# An antibody Fv against a Bacillus SMI1/KNR4 family protein

Let us begin with a tryptophan. It was the only one in our target sequence, from a Bacillus SMI1/KNR4 family protein, and it sat on a helix near an acidic, glycine-rich loop.

The target: MINLPQIPHLHMNEPASDKHIKEAESQLNMVLPDAYKNLLKQTNGCSVGGDVLLYGTVDITERNATWEVQQYASGYVAIGDDGGGQVLLMRLVEEEKGMDC

The starting antibody: VH: EVQLQESGPSLVKPSQTLSLTCSVTGDSISSRAWSWIRKFPGNKLEYMGYILLPGYTRYHPSLKSRISITRDTSKNQHYLQLSSVTTEDTATYYCANYQLRYWGEGTLVTVSA VL: DIVLTQSPATLSVTPGDSVSLSCRASQSVKRPLHWYQQKSHESPRLLIKYATTLESGIPSRFSGSGSGTDFTLSINSVETEDFGMYFCQQDSSSPFTFGGGTKLEIK

Here is the predicted structure of the unmutated complex.
């Protein structure tokens, strides 16, 4: 668990609801990592130091489609980027294959 | 600090292939996705295409038959090739990272007989 | 393709004026809409990313607003170094596209 209040220049949003998180999982056809869902429950996406964007439930589906993550890094989901061509990837749990569960 | 520098010819004849090199310092090119942009006379910018980690490429549809973006991680360089150029390809060419935070200085390429 | 239409094409102002530059998208880009400044003989410089986030090192007189299809870049109290071209850019949907630009010039 990352301690969000200790990060300088952090811009937080309202927490994501369980319903919004489940909608994002449905759109992505995957179960999101617990660590990322814990972050969403604290802030539905955030900007860190003006350089890094951590995605909220509204953005994550579009960002993963645009980065084409599932085509080249299957088993991962993008949860953020640095705006400079680097993507923050988080490993999915093997049993989480979206709607087949 | 990520820095990019374009190199290549400033003058190319019609029907030839334009080849440009982007040399990257301050980071490994394997850690980022990279792109090429050009600016036409009249200040119109075009996102030409990009190369992602692990080598996956996407190109602007109008260029798809003529463009190639490649890289050489041992030289920390990525490359643009544009075949069958015409005078309409005269532009300033920039290399950049995929999300356009870091830009090279740009190089003017003129296509003329 | 998502077309970004910037208006006005040219904006003539006196230093100290506050201005707003418009970028309209032909379809929703949500939040990946970015703003760049380009001065003569220079490379583009990132100002605002994701519609509203000020890039590190950019003066606070620059700000961005909007979402979806209508976006605004605002410059509060224009300074002489701010004159040049301004472009919006989307990377929400391939092919990624730029607006036609707004030239900010001295009156």
């Amino acid at each position: 668990m990352i301690n969000l209040p200790q990060i300088p220049h952090l811009h937080m949003n309202e927490p994501a609801s369980d319903k919004h998180i489940k909608e994002a999982e449905s759109q992505l056809n995957m179960v999101l990592p617990d660590a990322y869902k814990n972050l969403l429950k604290q802030t539905n996406g955030c900007s860190v130091g003006g350089d890094v964007l951590l995605y909220g439930t509204v953005d994550i589906t579009e960002r993963n489609a645009t980065w084409e993550v599932q085509q080249y890094a299957s088993g991962y989901v993008a949860i953020g980027d640095d705006g400079g061509g680097q993507v923050l990837l988080m490993r999915l749990v093997e049993e989480e294959k979206g709607m087949d569960c | 600090e990520v820095q990019l520098q374009e190199s290549g010819p400033s003058l190319v004849k019609p029907s030839q292939t334009l080849s440009l090199t982007c040399s990257v310092t301050g980071d490994s090119i394997s850690s980022r996705a990279w792109s090429w942009i050009r600016k036409f006379p009249g200040n119109k910018l075009e996102y030409m295409g990009y190369i992602l980690l692990p080598g996956y490429t996407r190109y602007h549809p109008s260029l798809k038959s003529r463009i190639s973006i490649t890289r050489d991680t041992s030289k920390n360089q990525h490359y643009l090739q544009l075949s069958s150029v015409t005078t309409e390809d005269t532009a300033t060419y920039y290399c950049a990272n995929y999300q356009l935070r870091y830009w090279g200085e740009g190089t003017l390429v003129t296509v003329s007989a | 393709d998502i077309v970004l239409t910037q208006s006005p094409a040219t904006l003539s102002v006196t230093p100290g004026d506050s201005v707003s530059l418009s970028c309209r998208a032909s379809q929703s880009v949500k939040r990946p809409l970015h703003w760049y400044q380009q001065k003569s003989h220079e490379s583009p410089r990132l100002l605002i990313k994701y519609a509203t986030t000020l890039e590190s090192g950019i003066p606070s007189r620059f700000s961005g607003s909007g979402s979806g299809t209508d976006f605004t870049l605002s410059i509060n109290s224009v300074e002489t170094e701010d004159f040049g071209m301004y472009f919006c850019q989307q990377d929400s949907s391939s092919p990624f596209t730029f607006g036609g630009g707004t030239k900010l010039e001295i009156k």

Every structure and outcome here was predicted by a model, and none was tested by experiment. Numbering ran sequentially along each chain; antibody residues are marked heavy or light, and all others belong to the target.

That tryptophan, W67, lay against heavy L52, Y98 and Q99. The heavy chain also met the stretch from D81 to Q86, while the light chain reached D51, D59 and R63. Each mutant was built on the current lead, initially this antibody, and compared with it.

## Mutant 1

Heavy S30->T + heavy L53->Q + heavy R101->K left predicted affinity about the same, so the lead stayed. In CDR-H3, lysine kept the arginine's salt bridge to D51, though not its hydrogen bond to the D82 backbone. Heavy Q53 gained a bond to the G85 backbone, and heavy position 30 made no steady contact either way. Gains and losses may have cancelled.

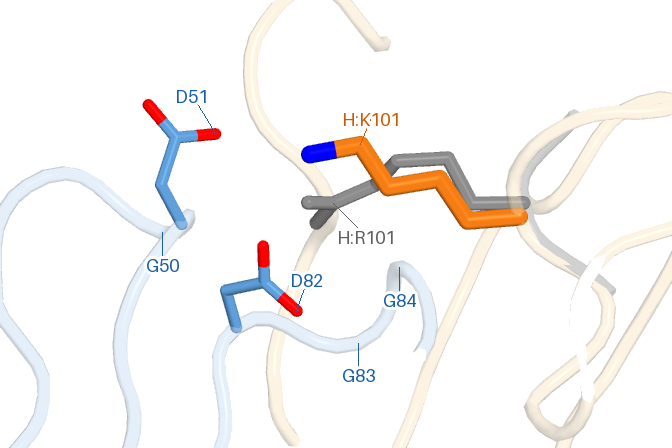
Heavy R101->K near D51 and D82, with the old side chain gray, the new one orange and target residues blue. Dashes in these pictures mark polar contacts in a single prediction; the text goes by what most predictions agree on, which may be fewer bonds.

## Mutant 2

With heavy L53->G + heavy Q99->N + heavy R101->S, predicted affinity was far lower, and no reliable complex emerged. Heavy Q99 had lain against W67 and hydrogen-bonded to D81 and the G85 backbone, while heavy R101 had paired with D51. Shorter, uncharged side chains plausibly could not do that work, although the glycine may also have loosened CDR-H2.

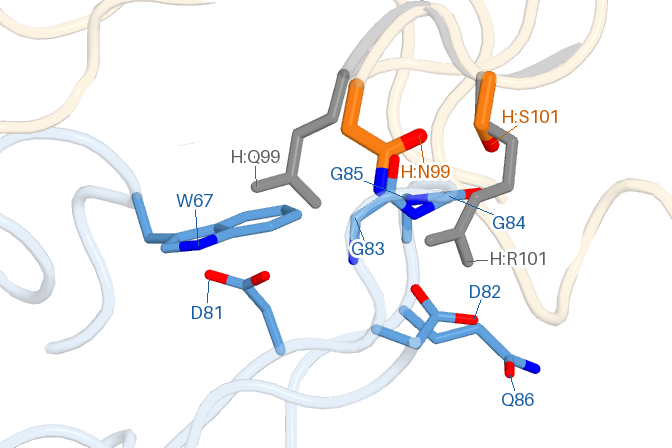
Heavy Q99->N + heavy R101->S laid onto the earlier pose, with target W67 and D81 through Q86.

## Mutant 3

Heavy R58->Q + light D91->W sharply lowered predicted affinity. The model could not place this antibody with confidence, so we have only the old contacts to go on. Heavy R58 had formed a salt bridge with E68, and light D91 another with R63. Both charges were removed, and the bulky tryptophan may have crowded R63 too.

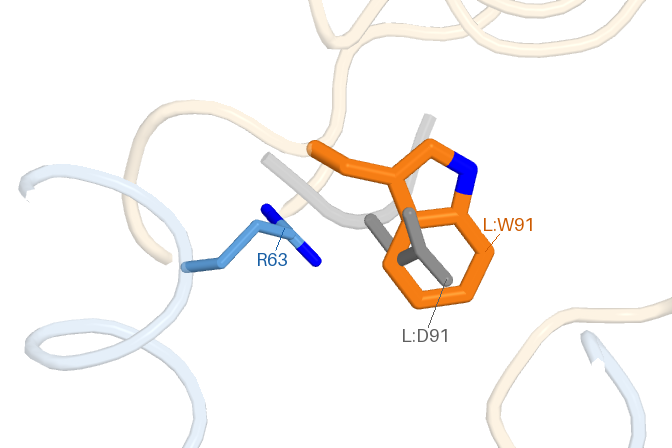
Light D91->W beside target R63.

## Mutant 4

Predicted affinity was much lower for heavy R32->G + heavy A33->S + heavy Y56->F, whose placement was uncertain. In CDR-H1, heavy R32 had paired with D82 and lain along the glycine loop, where heavy A33 bonded backbone to backbone with G85. Deleting the arginine side chain could have unsettled that arrangement. Phenylalanine also lacked the hydroxyl that heavy Y56 had offered E68 and Q71.

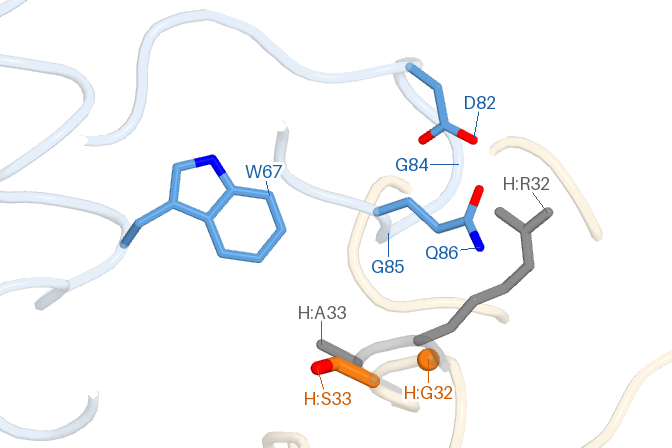
Heavy R32->G + heavy A33->S superimposed on the earlier pose, near target D82, G84, G85 and Q86.

## Mutant 5

Next came heavy R58->E + light R31->N + light K49->N, with far lower predicted affinity and no dependable pose. Consider the charges: these three basic residues had faced E68, D59 and D51, respectively. Two became neutral and one acidic, which probably made a poor match for so negative a surface.

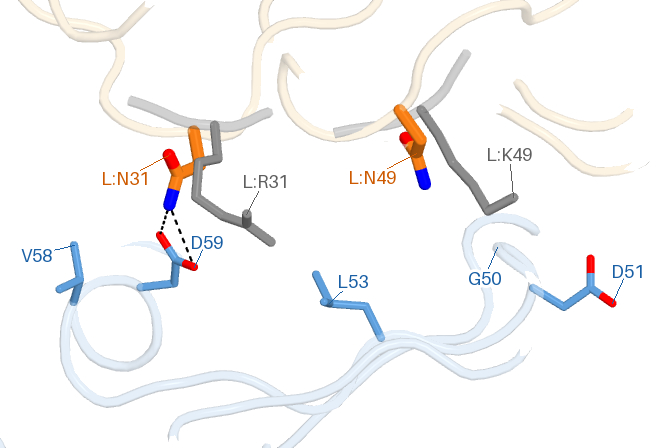
Light R31->N + light K49->N with target G50, D51 and D59.

## Mutant 6

Heavy Y56->W + light T53->I + light L54->S gave higher predicted affinity and became the current lead. The tryptophan traded hydrogen bonds with E68 and Q71 for packing against Q71 and Y72. In CDR-L2, isoleucine rested on target S47 and L53, where threonine had met G50; light position 54 still only grazed G50. Added nonpolar contact may have helped, but no single mutation could be credited.

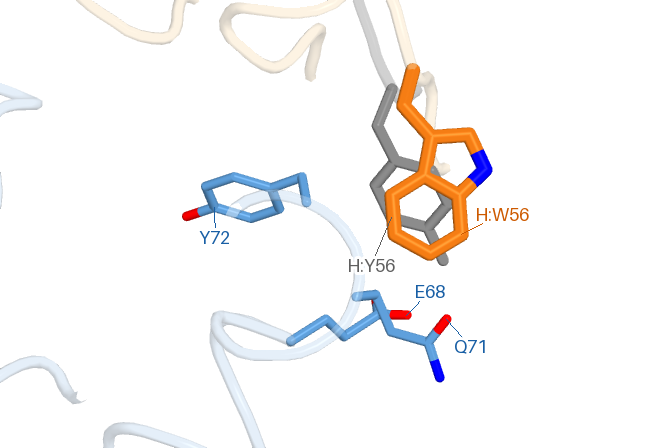
Heavy Y56->W beside target E68, Q71 and Y72.

## Mutant 7

For light P32->W + light K49->I + light D91->V, predicted affinity was lower. The tryptophan spread over D59, E62 and R63 and hydrogen-bonded to E62. However, isoleucine gave up the lysine's bonds to the G50 and D51 backbones, and valine kept a backbone bond to R63 without the salt bridge. Heavy R32 also lost its pairing with D82. The new packing apparently did not repay these polar losses.

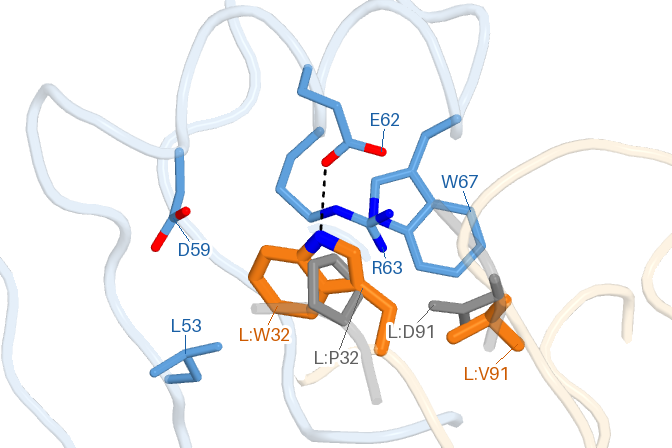
Light P32->W + light D91->V among target D59, E62, R63 and W67.

## Mutant 8

Heavy R32->F + heavy Y50->F + light S56->T lowered predicted affinity. Heavy F32 settled against W67, Y72 and V87, abandoning the arginine's hold on D82 and the glycine loop, and heavy A33 lost its bond to G85. Heavy F50 gained contact with W67, and light T56 a hydrogen bond to D51. This suggested that holding the loop mattered more than adding aromatic contact.

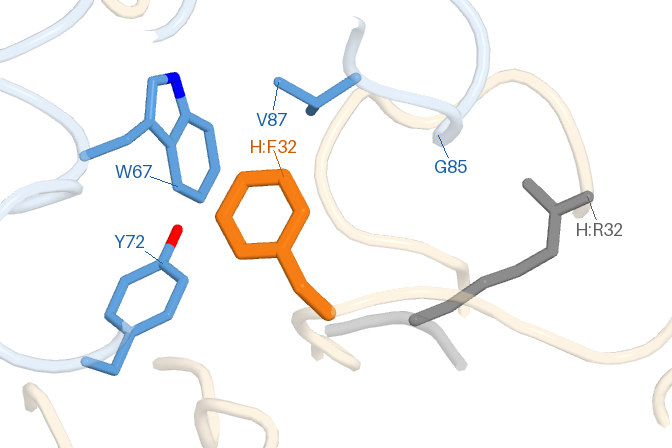
Heavy R32->F, with the old antibody laid onto the new pose, near target W67, Y72, G85 and V87.

## Mutant 9

Predicted affinity rose with heavy W56->L + heavy Y98->L, and both mutations were carried forward. Heavy L56 made no steady contact where tryptophan had touched Q71 and Y72, and heavy L98 leaned on W67 as tyrosine had. The contacts did not explain the gain, though they suggested that an aromatic ring at heavy position 56 was dispensable.

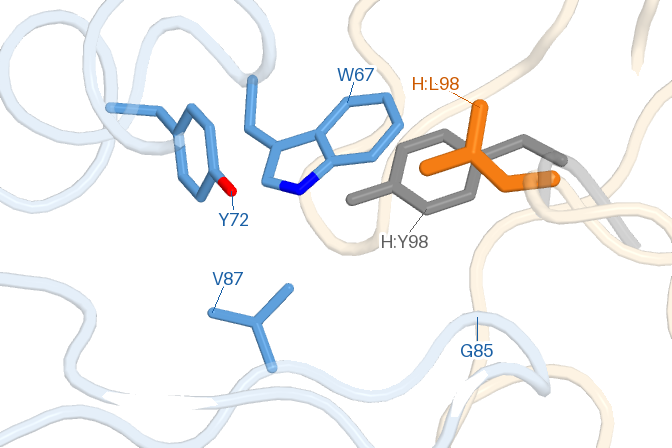
Heavy Y98->L with target W67, Y72, G85 and V87.

## Mutant 10

Heavy L98->F + light Y50->M + light S92->N raised predicted affinity and took over as the current lead. Phenylalanine covered T66 as well as W67. Methionine gave up the tyrosine's hydrogen bonds to R63 and D81 and lay against D59 and R63. Light N92 met E62, while light D91 picked up a backbone bond to T66 like the one light S92 had made. A closer fit along the helix was one possible explanation.

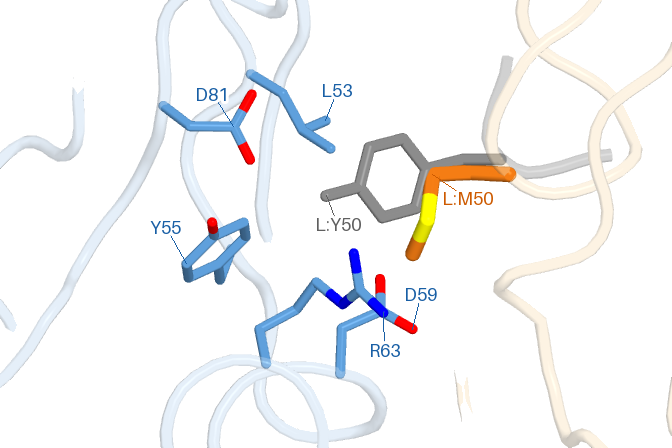
Light Y50->M near target L53, D59, R63 and D81.

## Mutant 11

After heavy F98->L + heavy Q99->S + heavy R101->Q, predicted affinity was far lower, with no trustworthy pose. Leucine had served at heavy position 98 in an earlier lead, so suspicion fell mainly on the other two. Serine was probably too short to reach D81 and the loop backbone, and glutamine had no charge to offer D51.

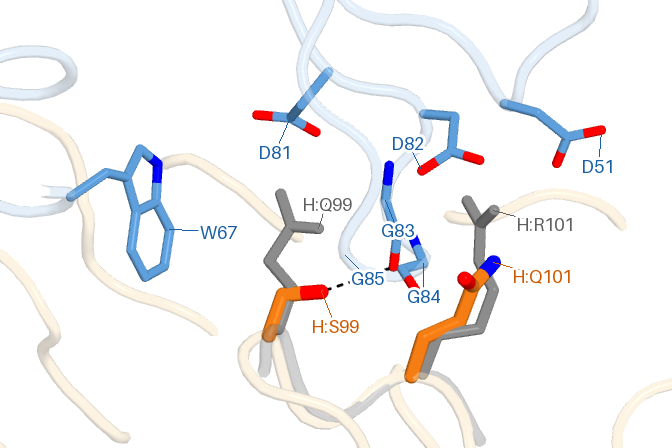
Heavy Q99->S + heavy R101->Q with target D51, W67 and D81 through G85.

## Mutant 12

Heavy P54->S + light D91->S + light N92->S produced much lower predicted affinity and a different pose. Heavy P54 had rested on Y72, but its replacement met V58 and D59. The two light residues left the helix for the G85 and Q86 backbone. Losing the salt bridge to R63 may have removed an anchor for the original orientation.

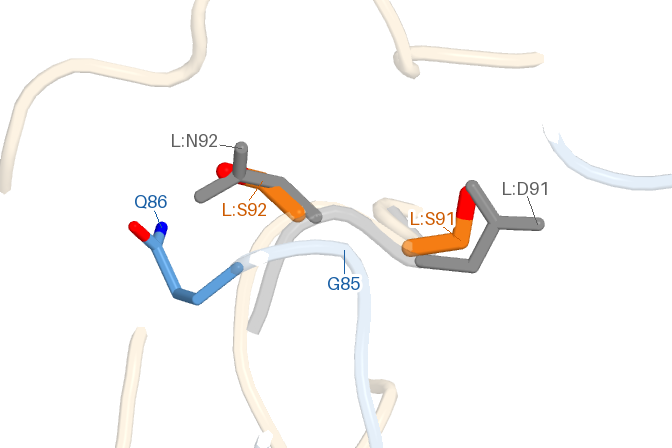
Light N92->S + light D91->S near target G85 and Q86, with the old antibody laid onto the new pose.

## Mutant 13

Predicted affinity fell steeply with heavy S31->T + light D91->S + light N92->H. Threonine gained a hydrogen bond to Q86, and histidine one to E62. Light S91, however, kept only a backbone bond to R63, and heavy R32 and Q99 each lost some contact around the loop. Neutral hydrogen bonds seemed a poor substitute for the missing charge pair.

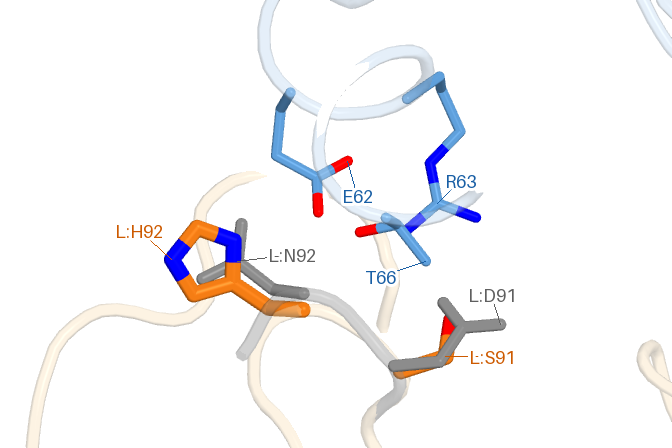
Light D91->S + light N92->H beside target E62, R63 and T66.

## Mutant 14

Heavy S31->I + heavy R32->K + heavy F98->L came out far lower in predicted affinity. Lysine kept the charge, yet merely rested on Q86, without the D82 salt bridge or the hydrogen bonds to G84 and Q86. Arginine's broad guanidinium group can bond in several directions, which may have been what this spot required. Leucine also gave up T66, and isoleucine found no steady partner.

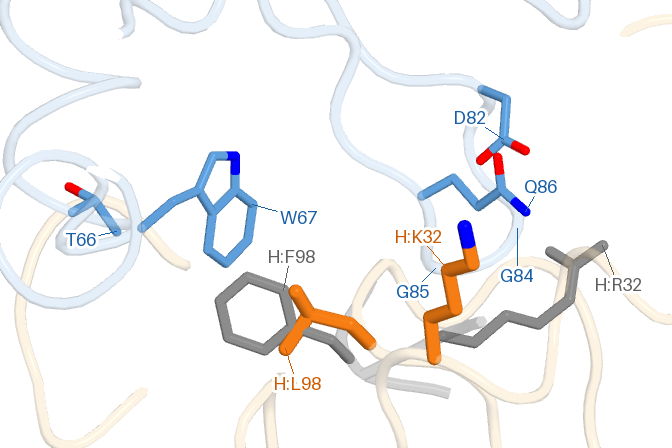
Heavy R32->K + heavy F98->L with target T66, W67, D82 and Q86.

## Mutant 15

With heavy L53->D + light F96->R, predicted affinity dropped a long way, and the pose was unresolved. Heavy L53 had only brushed V87, and light F96 had sat against T66. Both mutations put charges where nonpolar side chains had been, and shedding water from those charges may have been costly.

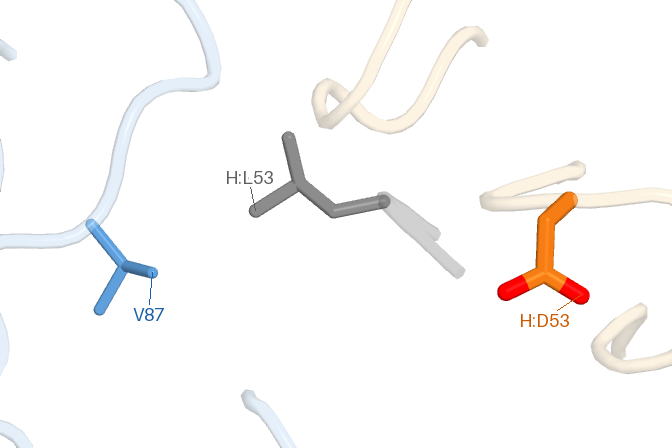
Heavy L53->D laid onto the earlier pose, beside target V87.

## Mutant 16

Light R31->Y + light P32->K made predicted affinity much lower, and the model settled on no clear arrangement. In CDR-L1, arginine had paired with D59, and proline had nestled against E62 and R63. Tyrosine could not supply that salt bridge, while lysine may have been repelled by R63 or relaxed a loop that proline had stiffened.

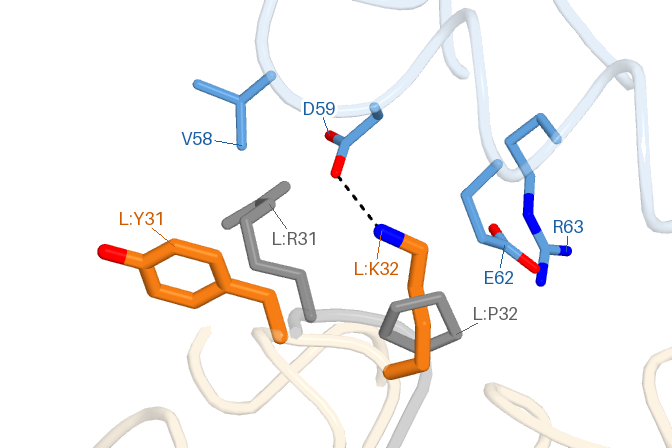
Light P32->K + light R31->Y near target V58, D59, E62 and R63.

## Mutant 17

Predicted affinity was far lower with heavy R32->H + heavy A33->Q + heavy R101->N, and no convincing complex formed in the model. The two arginines had paired with D82 and D51 and bonded to nearby backbone. Their shorter replacements probably could not match that, and glutamine may have crowded the close approach of heavy position 33 to G85.

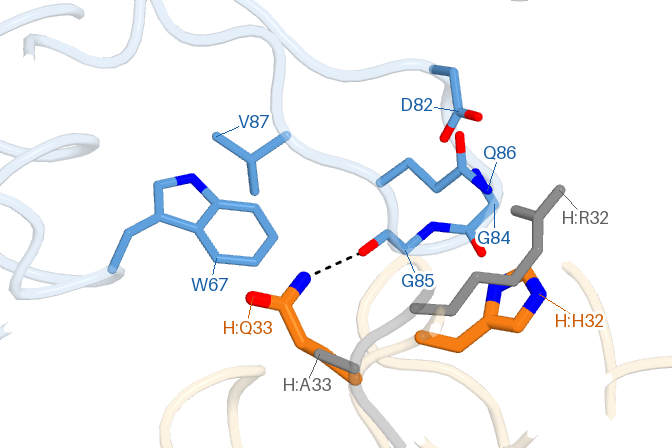
Heavy R32->H + heavy A33->Q with target W67, D82 and G84 through V87.

## What the predictions favored

The best design was mutant 10: VH: EVQLQESGPSLVKPSQTLSLTCSVTGDSISSRAWSWIRKFPGNKLEYMGYILLPGLTRYHPSLKSRISITRDTSKNQHYLQLSSVTTEDTATYYCANFQLRYWGEGTLVTVSA VL: DIVLTQSPATLSVTPGDSVSLSCRASQSVKRPLHWYQQKSHESPRLLIKMATISESGIPSRFSGSGSGTDFTLSINSVETEDFGMYFCQQDNSSPFTFGGGTKLEIK

It differed from the start by heavy Y56->L + heavy Y98->F + light Y50->M + light T53->I + light L54->S + light S92->N. Its predicted affinity was far higher, and its interface was modelled with confidence.

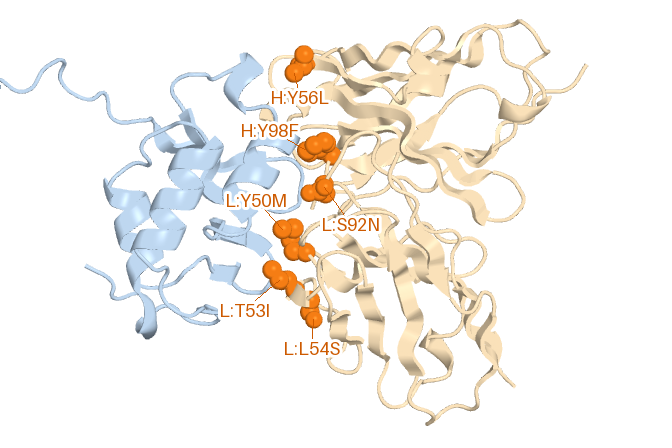
The whole final complex, with the target pale blue, the antibody pale orange and side chains that differ from the start as orange spheres.

So what did this target want? Because mutations always came in groups, any answer for a single position remained an inference. The predictions favored matched charges: arginines at heavy 32, heavy 58 and light 31 facing D82, E68 and D59, arginine or lysine at heavy 101 facing D51, and aspartate at light 91 facing R63. Along the glycine loop, where the target's backbone lay open, they favored hydrogen bonds from a small heavy A33 and from the amides of heavy N97 and Q99.

Around that polar core, they favored nonpolar packing: phenylalanine at heavy 98 against T66 and W67, methionine at light 50 against D59 and R63, and isoleucine at light 53 against target S47 and L53. Heavy 56 needed no steady contact. They disfavored mutants that shortened heavy Q99, neutralized light D91, put charges at heavy 53 and light 96, or replaced heavy R32, even with lysine. Above all, they favored adding packing only while the salt bridges stayed intact.